# Reading an antibody interface with acyl carrier protein

The surface this antibody Fv covers on acyl carrier protein is mostly helical, with adjoining loops, and mixes acidic side chains with hydrophobic ones.

Target sequence: MSQEDIFSKVKDIVAEQLSVDVAEVKPESSFQNDLGADSLDTVELVMALEEAFDIEIPDEAAEGIATVQDAVDFIASKAA

Starting antibody: VH: EVQLVQSGAEVKKPGASVKVSCKASGYTSTKYHIHWVRQAPGQGLEWIGGIRPRNGRTYYRRKFQGRVTMTADTSTSTVYMELSSLRSEDTAVYYCARGPPGELGFLLGLAYWGQGTLVTVSS VL: DVQVTQSPSSLSASVGDRVTITCRSSQSVRSPPRLRSLSWYLHKPGKAPQLLIYDASSRASGVPDRFSGSGSGTDFTLTISSLQPEDFATYYCLQLRRMHYTFGQGTKVEIK

Backbone model:
Amino acid sequence: MSQEDIFSKVKDIVAEQLSVDVAEVKPESSFQNDLGADSLDTVELVMALEEAFDIEIPDEAAEGIATVQDAVDFIASKAA
Amino acid sequence: EVQLVQSGAEVKKPGASVKVSCKASGYTSTKYHIHWVRQAPGQGLEWIGGIRPRNGRTYYRRKFQGRVTMTADTSTSTVYMELSSLRSEDTAVYYCARGPPGELGFLLGLAYWGQGTLVTVSS
Amino acid sequence: DVQVTQSPSSLSASVGDRVTITCRSSQSVRSPPRLRSLSWYLHKPGKAPQLLIYDASSRASGVPDRFSGSGSGTDFTLTISSLQPEDFATYYCLQLRRMHYTFGQGTKVEIK
């Protein structure tokens, strides 16, 4: 999958999980600061990403996922 | 103070479905999960699944995936658990439970429990 | 799937005894961001379960000081320092991991 394909899928998942307009979801968007995620939303989002891409996101990696681009970068690293 | 009140006992035949309700009172936030736990006669406690009423997202134990459906009606502060294709081994007391109020209340353990609903499955 | 094993499955004890129950998980328990926790419950026939310990070692409101919890990772312990008559019950540990709960099989504490 290309970076663009991953971002498109992540964007849709994030918009659904956080109940925000898809137009608000940009690569630099912070889940907490820009998209209004609380701690429970963040856990549910990580689980939704694991399911959607059929990957496991270790706790250490999940701690480093603060922005949409962070999620895209991690997922891309697993697809290589 | 949080109170969870469940619907009354049910008697069902094998192959039927049962729908148990759990009504919360004493707190209005939707930032919580409701979990369902059962105990069959002579058995331990068994988690069935949970639901986040705010967004309807569900989490089911694999054993029950495909037979259980949980829904929430936030206007009445009520969640429902429906179990289909009932068998005699589904005879149990079913409990709903939740943590204290607040965003991370469920990490504080399941502090609030409904009174239990006996579901009996017999031919 | 996560497996949670309690030890022992049952025990007989007298009032005043120190009781130790262990809980072992096949998967590590950690605090957020993955929302992992371990809690302990007391259960008597005909009553709803009662939370005793949350987050491995924190005592729930109204729970007497004789109950304590410890452990981390995969191994956890509930200790009752001096067993009282009202403590004869079945005890369960409960692991939360990835929004899924798993109960241990239970430990029945009976009067000797």

All structures and outcomes here are computed by a model, not measured in an experiment. HC and LC denote the antibody's heavy and light chains, each numbered sequentially. Every trial is compared with the parent, the best design up to that point.

## Trial 1: LC M99E

Q: LC M99 lies in CDR-L3, its partners unknown because the starting antibody has no reliable placement on the target. Should we expect glutamate to leave binding intact, or change it?

A: Change it, for the worse, in the prediction. The variant's placement is also uncertain, though added negative charge plausibly suits an acidic target poorly.

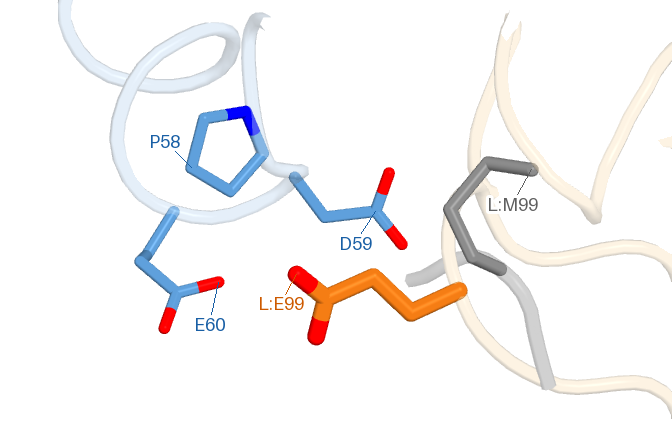
LC M99E near target P58, D59 and E60, with the parent overlaid on the variant's pose, the old side chain gray, the new one orange and target residues blue. In every panel, a dashed line is a polar contact in that particular model; only those that persist from model to model count as bonds in the text.

## Trial 2: HC E103K/LC P32F

Q: HC E103 in CDR-H3 and LC P32 in CDR-L1 likewise have no assignable partners. Is a variant with lysine and phenylalanine, respectively, an improvement?

A: No, predicted binding is on par, and the parent stays. With no dependable pose, we cannot tell whether both mutations are neutral or they cancel.

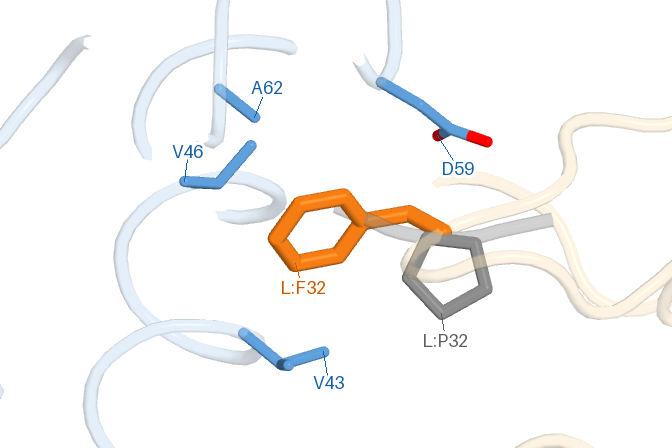
LC P32F near target V43, V46, D59 and A62, with the parent overlaid on the variant's pose.

## Trial 3: LC P33R/R97N

Q: With contacts still unknown, CDR-L1 trades a proline for arginine and CDR-L3 an arginine for asparagine. What is the call: keep, cut, or indifferent?

A: Keep; predicted binding improves, and this becomes the parent. A credible pose emerges, with LC R33 forming a salt bridge to target E63 and LC N97 making no consistent contact. The charge pairing may help, but neither mutation is tested alone.

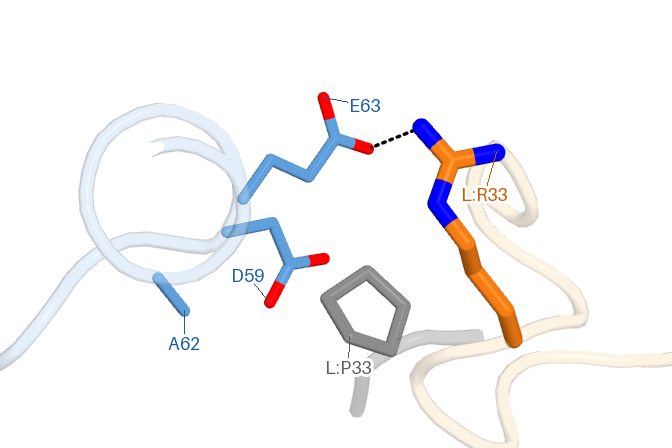
LC P33R beside target D59, A62 and E63.

## Trial 4: LC R98F

Q: LC R98 in CDR-L3 rests against target V43 and M47 and forms a salt bridge with E50. Should phenylalanine leave binding intact, or change it?

A: Change it, with weaker binding predicted and the pose uncertain. A ring could cover hydrophobic side chains, but probably cannot make up for the lost charge pair.

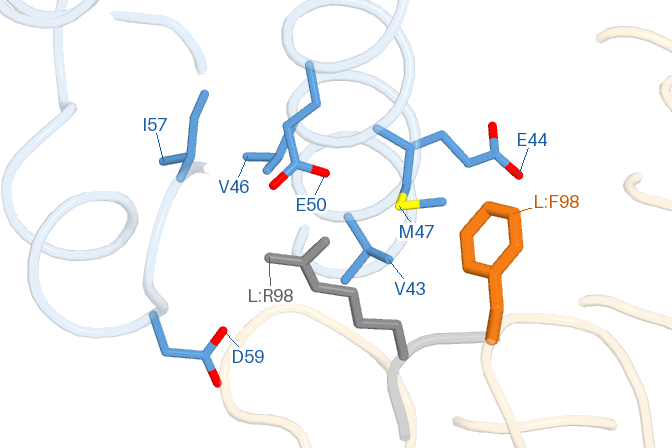
LC R98F among target V43, M47, E50 and their neighbours.

## Trial 5: LC M99P

Q: In this parent, LC M99 nestles among target L40, V43, E44 and M47. Is proline an improvement?

A: No, it is a large predicted step backward, with no trustworthy pose. Proline lacks methionine's flexible reach and constrains the backbone, so it may both lose packing and distort CDR-L3.

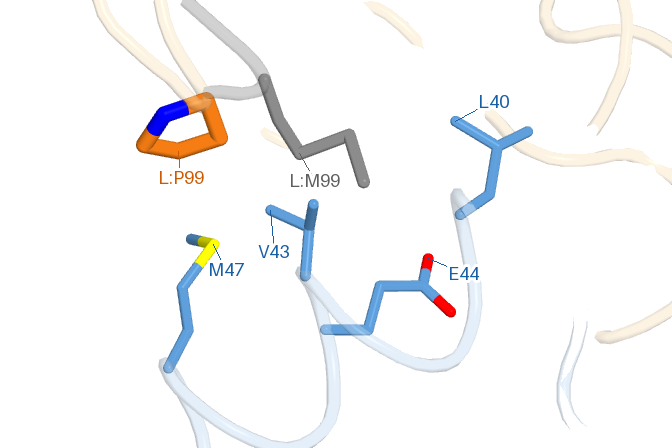
LC M99P overlaid on the parent's pose, with target L40, V43, E44 and M47.

## Trial 6: HC G102A

Q: HC G102 in CDR-H3 shares a hydrogen bond with target S39, backbone to backbone. Alanine here: keep, cut, or indifferent?

A: Cut; modelled binding worsens and the placement becomes doubtful. Alanine retains the bonding groups, but its methyl may crowd this close approach or disfavor a bend that glycine allows.

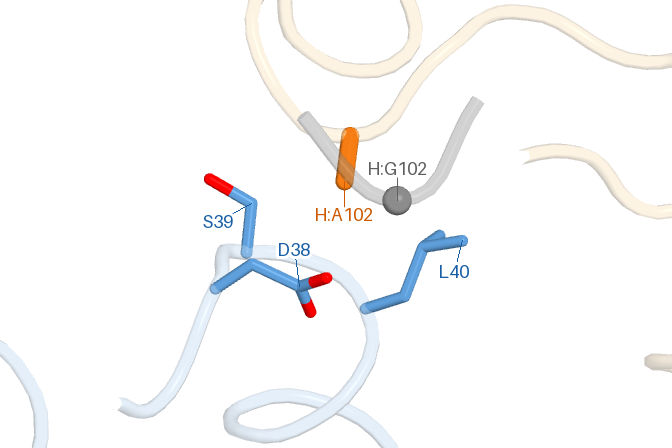
HC G102A beside target D38, S39 and L40.

## Trial 7: HC N55D

Q: HC N55 in CDR-H2 only grazes target E44. Should we expect the similarly shaped aspartate to leave binding intact?

A: No, the predicted change is for the worse. The new contacts are unresolved, but repulsion from target E44 is a reasonable inference, since charges interact without tight packing.

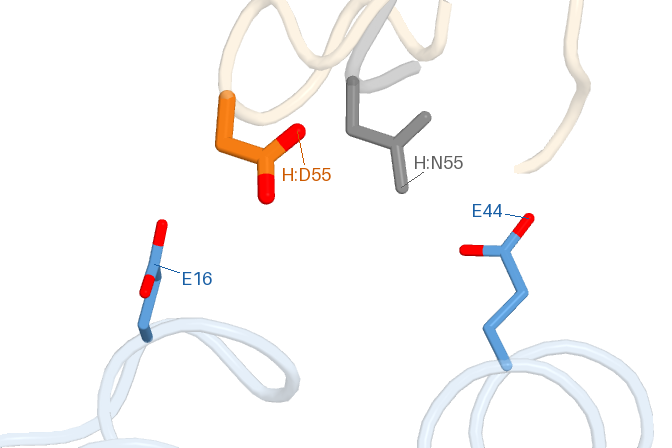
HC N55D with target E16 and E44.

## Trial 8: LC R98Y

Q: Return to LC R98, lying along target V43 and M47 and paired with E50. Is tyrosine, a ring that can hydrogen-bond, an improvement?

A: No, computed binding takes a step backward, and no firm pose results. Tyrosine and phenylalanine both fall short, suggesting that this site favors arginine's charge or flexible shape.

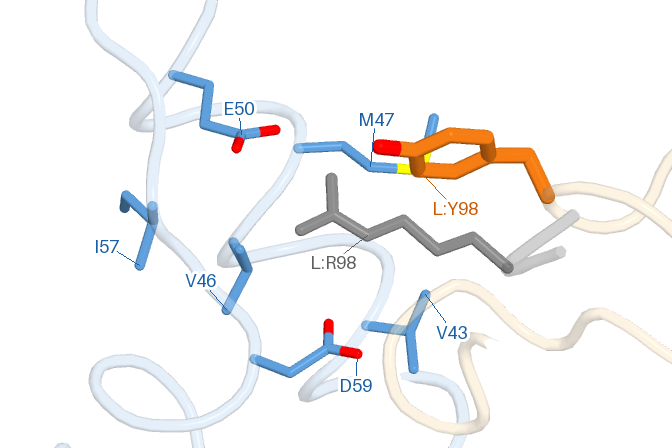
LC R98Y among target V43, M47, E50 and nearby residues.

## Trial 9: HC R52K/LC R34L

Q: HC R52 in CDR-H2 forms salt bridges with target D38, D41 and E44 and touches L40, while LC R34 in CDR-L1 leans on target A62. What is the call on lysine and leucine, respectively?

A: Cut; predicted binding worsens, leaving the pose unclear. Lysine keeps the charge without arginine's broad hydrogen-bonding group, and leucine removes a charge altogether. Either could be responsible.

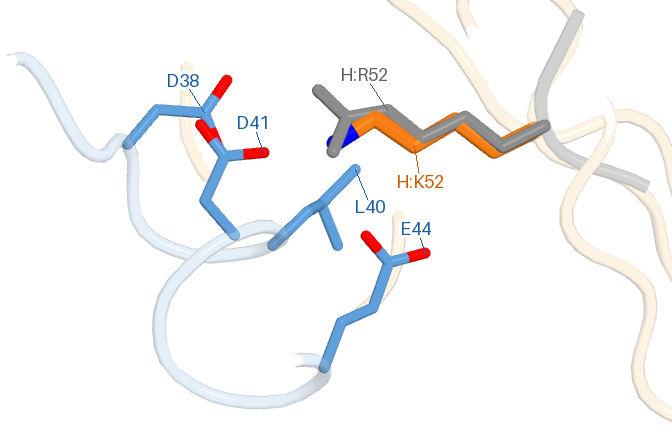
HC R52K overlaid on the parent's pose, with target D38, L40, D41 and E44.

## Trial 10: HC R52M

Q: Now HC R52 alone, partner to target D38, L40, D41 and E44, becomes methionine. Should binding stay intact, or change?

A: Change, and much for the worse, by prediction. The model cannot place this variant securely. Methionine is long but neutral, so the lost salt bridges are the likely cause.

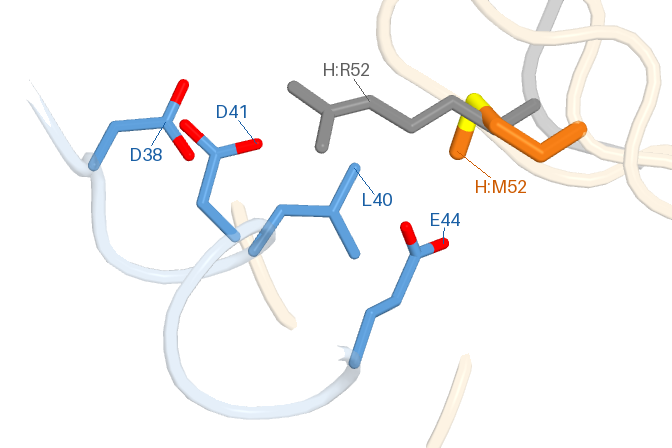
HC R52M with target D38, L40, D41 and E44.

## Trial 11: HC Y59A

Q: HC Y59 in CDR-H2 lies against target E44 and hydrogen-bonds to it. Is trimming it to alanine an improvement?

A: No, it is a major predicted setback, without a reliable pose. Alanine removes both ring and hydroxyl, which probably work together to hold the target glutamate.

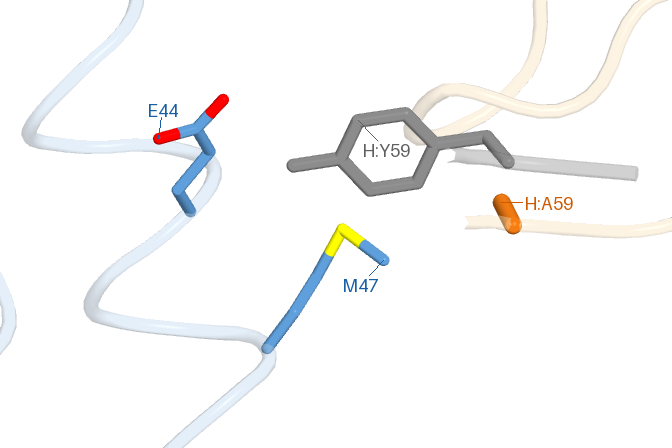
HC Y59A near target E44 and M47.

## Trial 12: HC R52Y/P101L

Q: Tyrosine replaces HC R52 at the target's D38, D41 and E44 cluster, and leucine replaces HC P101, a CDR-H3 residue that just brushes target L40. Keep, cut, or indifferent?

A: Cut; computed binding worsens sharply and the arrangement is uncertain. As with methionine, losing the charge of HC R52 could suffice, although a contribution from HC P101L cannot be excluded.

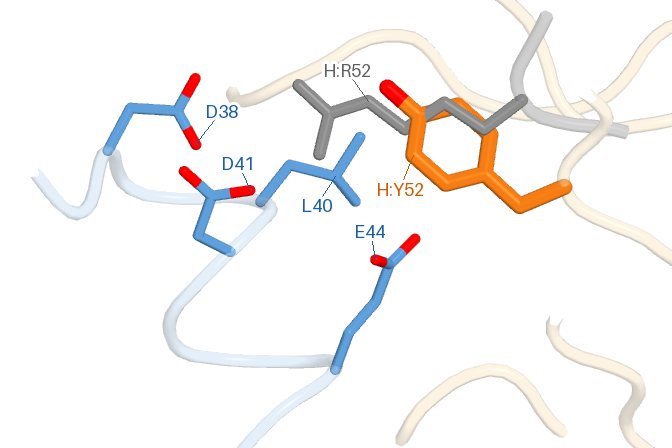
HC R52Y with target D38, L40, D41 and E44.

## Trial 13: HC R54Y

Q: HC R54 in CDR-H2 also forms salt bridges with target D38 and D41. Should tyrosine leave binding intact, or change it?

A: Change it, with binding expected to weaken. No clear pose remains, but the result suggests that this acidic cluster benefits from positive charge beyond that of HC R52.

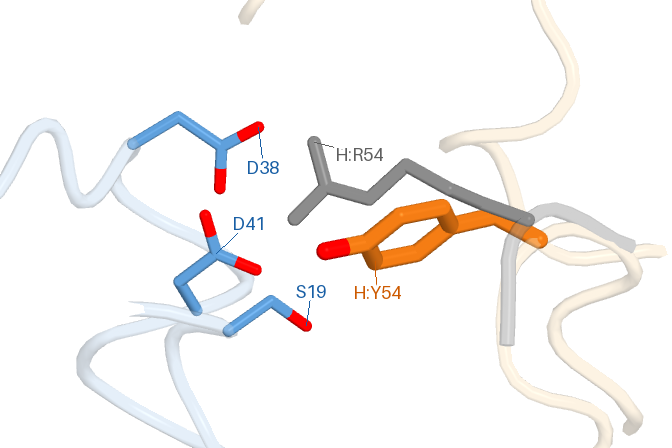
HC R54Y near target S19, D38 and D41.

## Trial 14: HC H33Y/LC M99P

Q: HC H33 in CDR-H1 touches target L40, and LC M99 meets target L40, V43, E44 and M47. Is tyrosine at the first with proline at the second an improvement?

A: No, it is a step backward in the model, with contacts unresolved. Proline is the likely liability. The drop is milder than with proline alone, but that does not establish that tyrosine would help by itself.

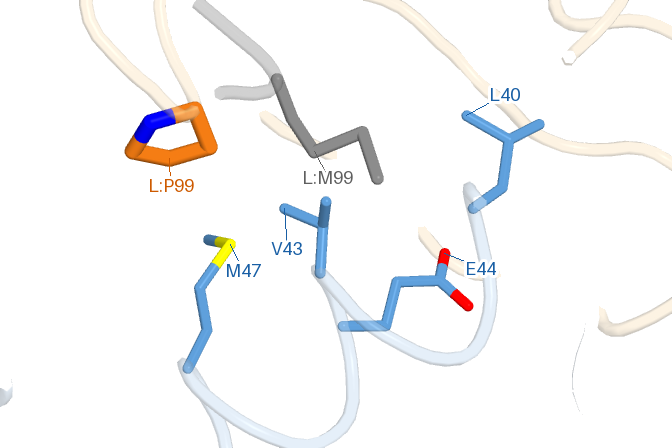
LC M99P superimposed on the parent's pose, with target L40, V43, E44 and M47.

## Trial 15: LC P32F

Q: LC P32 in CDR-L1 has no lasting target contact in this parent. What is the call on phenylalanine alone: keep, cut, or indifferent?

A: Keep; predicted binding improves greatly, giving a new parent. LC F32 settles against target M47 and the pose shifts. HC L104 now meets target L40 and V43, and HC L107 reaches V43. Meanwhile HC G102 loses its bond to target S39, LC L35 leaves target V43, and LC R98 leaves target M47.

Better coverage of the hydrophobic patch probably outweighs those losses. The flat result in trial 2 came with HC E103K and without LC P33R/R97N, so context appears to matter.

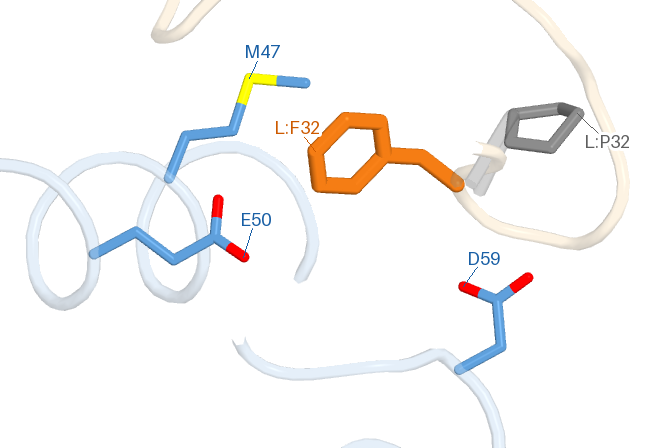
LC P32F near target M47, E50 and D59, with the preceding parent overlaid on the new pose.

## Trial 16: HC R52K/LC R98K

Q: HC R52 still engages target D38, L40, D41 and E44. LC R98 now touches target E51, pairs with D54 and hydrogen-bonds to the I55 backbone. Should lysine at both positions leave binding intact, or change it?

A: Change it, for the worse, the model predicts. HC K52 keeps salt bridges to target D41 and E44 and rests on E44, but loses D38 and L40. LC K98 retains only target D54.

Elsewhere, HC K31 pairs with target D38 and HC F106 meets target E44 and M47, while HC H33 and L104 release target L40 and LC R30 loses target E56. Charge alone seems insufficient: arginine's flat, forked tip can engage more partners. Which mutation costs more is unknown.

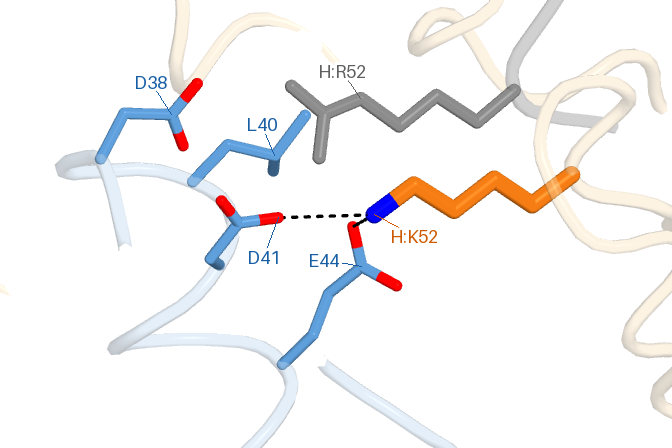
HC R52K beside target D38, L40, D41 and E44.

## Trial 17: LC S37L

Q: LC S37 in CDR-L1 makes no persistent contact with the target. Is leucine an improvement?

A: Yes, a predicted improvement, and it is carried forward. LC L37 only skims target M47, which hardly explains the gain. Elsewhere, HC R57 gains a hydrogen bond to target Q17 and salt bridges to D41 and E44, while HC L107 leaves target V43. Leucine may act indirectly by adjusting how the loops sit.

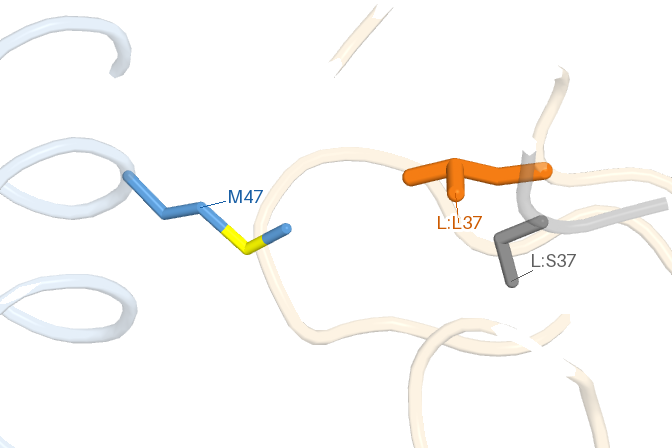
LC S37L beside target M47.

## The design with LC P32F/P33R/S37L/R97N

The best design overall: VH: EVQLVQSGAEVKKPGASVKVSCKASGYTSTKYHIHWVRQAPGQGLEWIGGIRPRNGRTYYRRKFQGRVTMTADTSTSTVYMELSSLRSEDTAVYYCARGPPGELGFLLGLAYWGQGTLVTVSS VL: DVQVTQSPSSLSASVGDRVTITCRSSQSVRSFRRLRLLSWYLHKPGKAPQLLIYDASSRASGVPDRFSGSGSGTDFTLTISSLQPEDFATYYCLQLNRMHYTFGQGTKVEIK

Its predicted binding is far better than that of the starting antibody, though confidence in the modelled interface is only moderate.

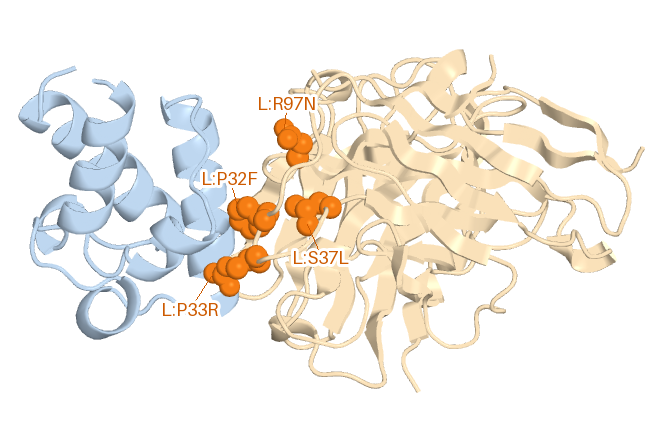
The whole final complex, with the target pale blue, the antibody pale orange and side chains that differ from the start as orange spheres.

## What does this target want from a binder?

The predictions favor arginines facing the acidic groups. HC R52, R54 and R57 share the cluster of target D38, D41 and E44, with HC H33 and Y59 hydrogen-bonding to E44. LC R98 pairs with target E51 and D54, and LC R30 with target E50 and E56. In the final pose LC R34 holds target E63, while LC R33 lies against target V43 and bonds through its backbone to target D59.

Between the charges, they favor substantial hydrophobic side chains: LC F32 on target V43, V46 and M47, LC M99 on target E44 and M47, and HC L104 and F106 on target L40 and V43. Leucine is preferred to serine at LC 37, perhaps indirectly.

They disfavor neutral replacements for HC R52, HC R54 or LC R98, lysines at HC 52 and LC 98 together, acids at HC 55 or LC 99, proline at LC 99, and alanine at HC 59 or HC 102. Most of these preferences come from parents that precede the shift in pose, so each deserves rechecking when its surroundings change.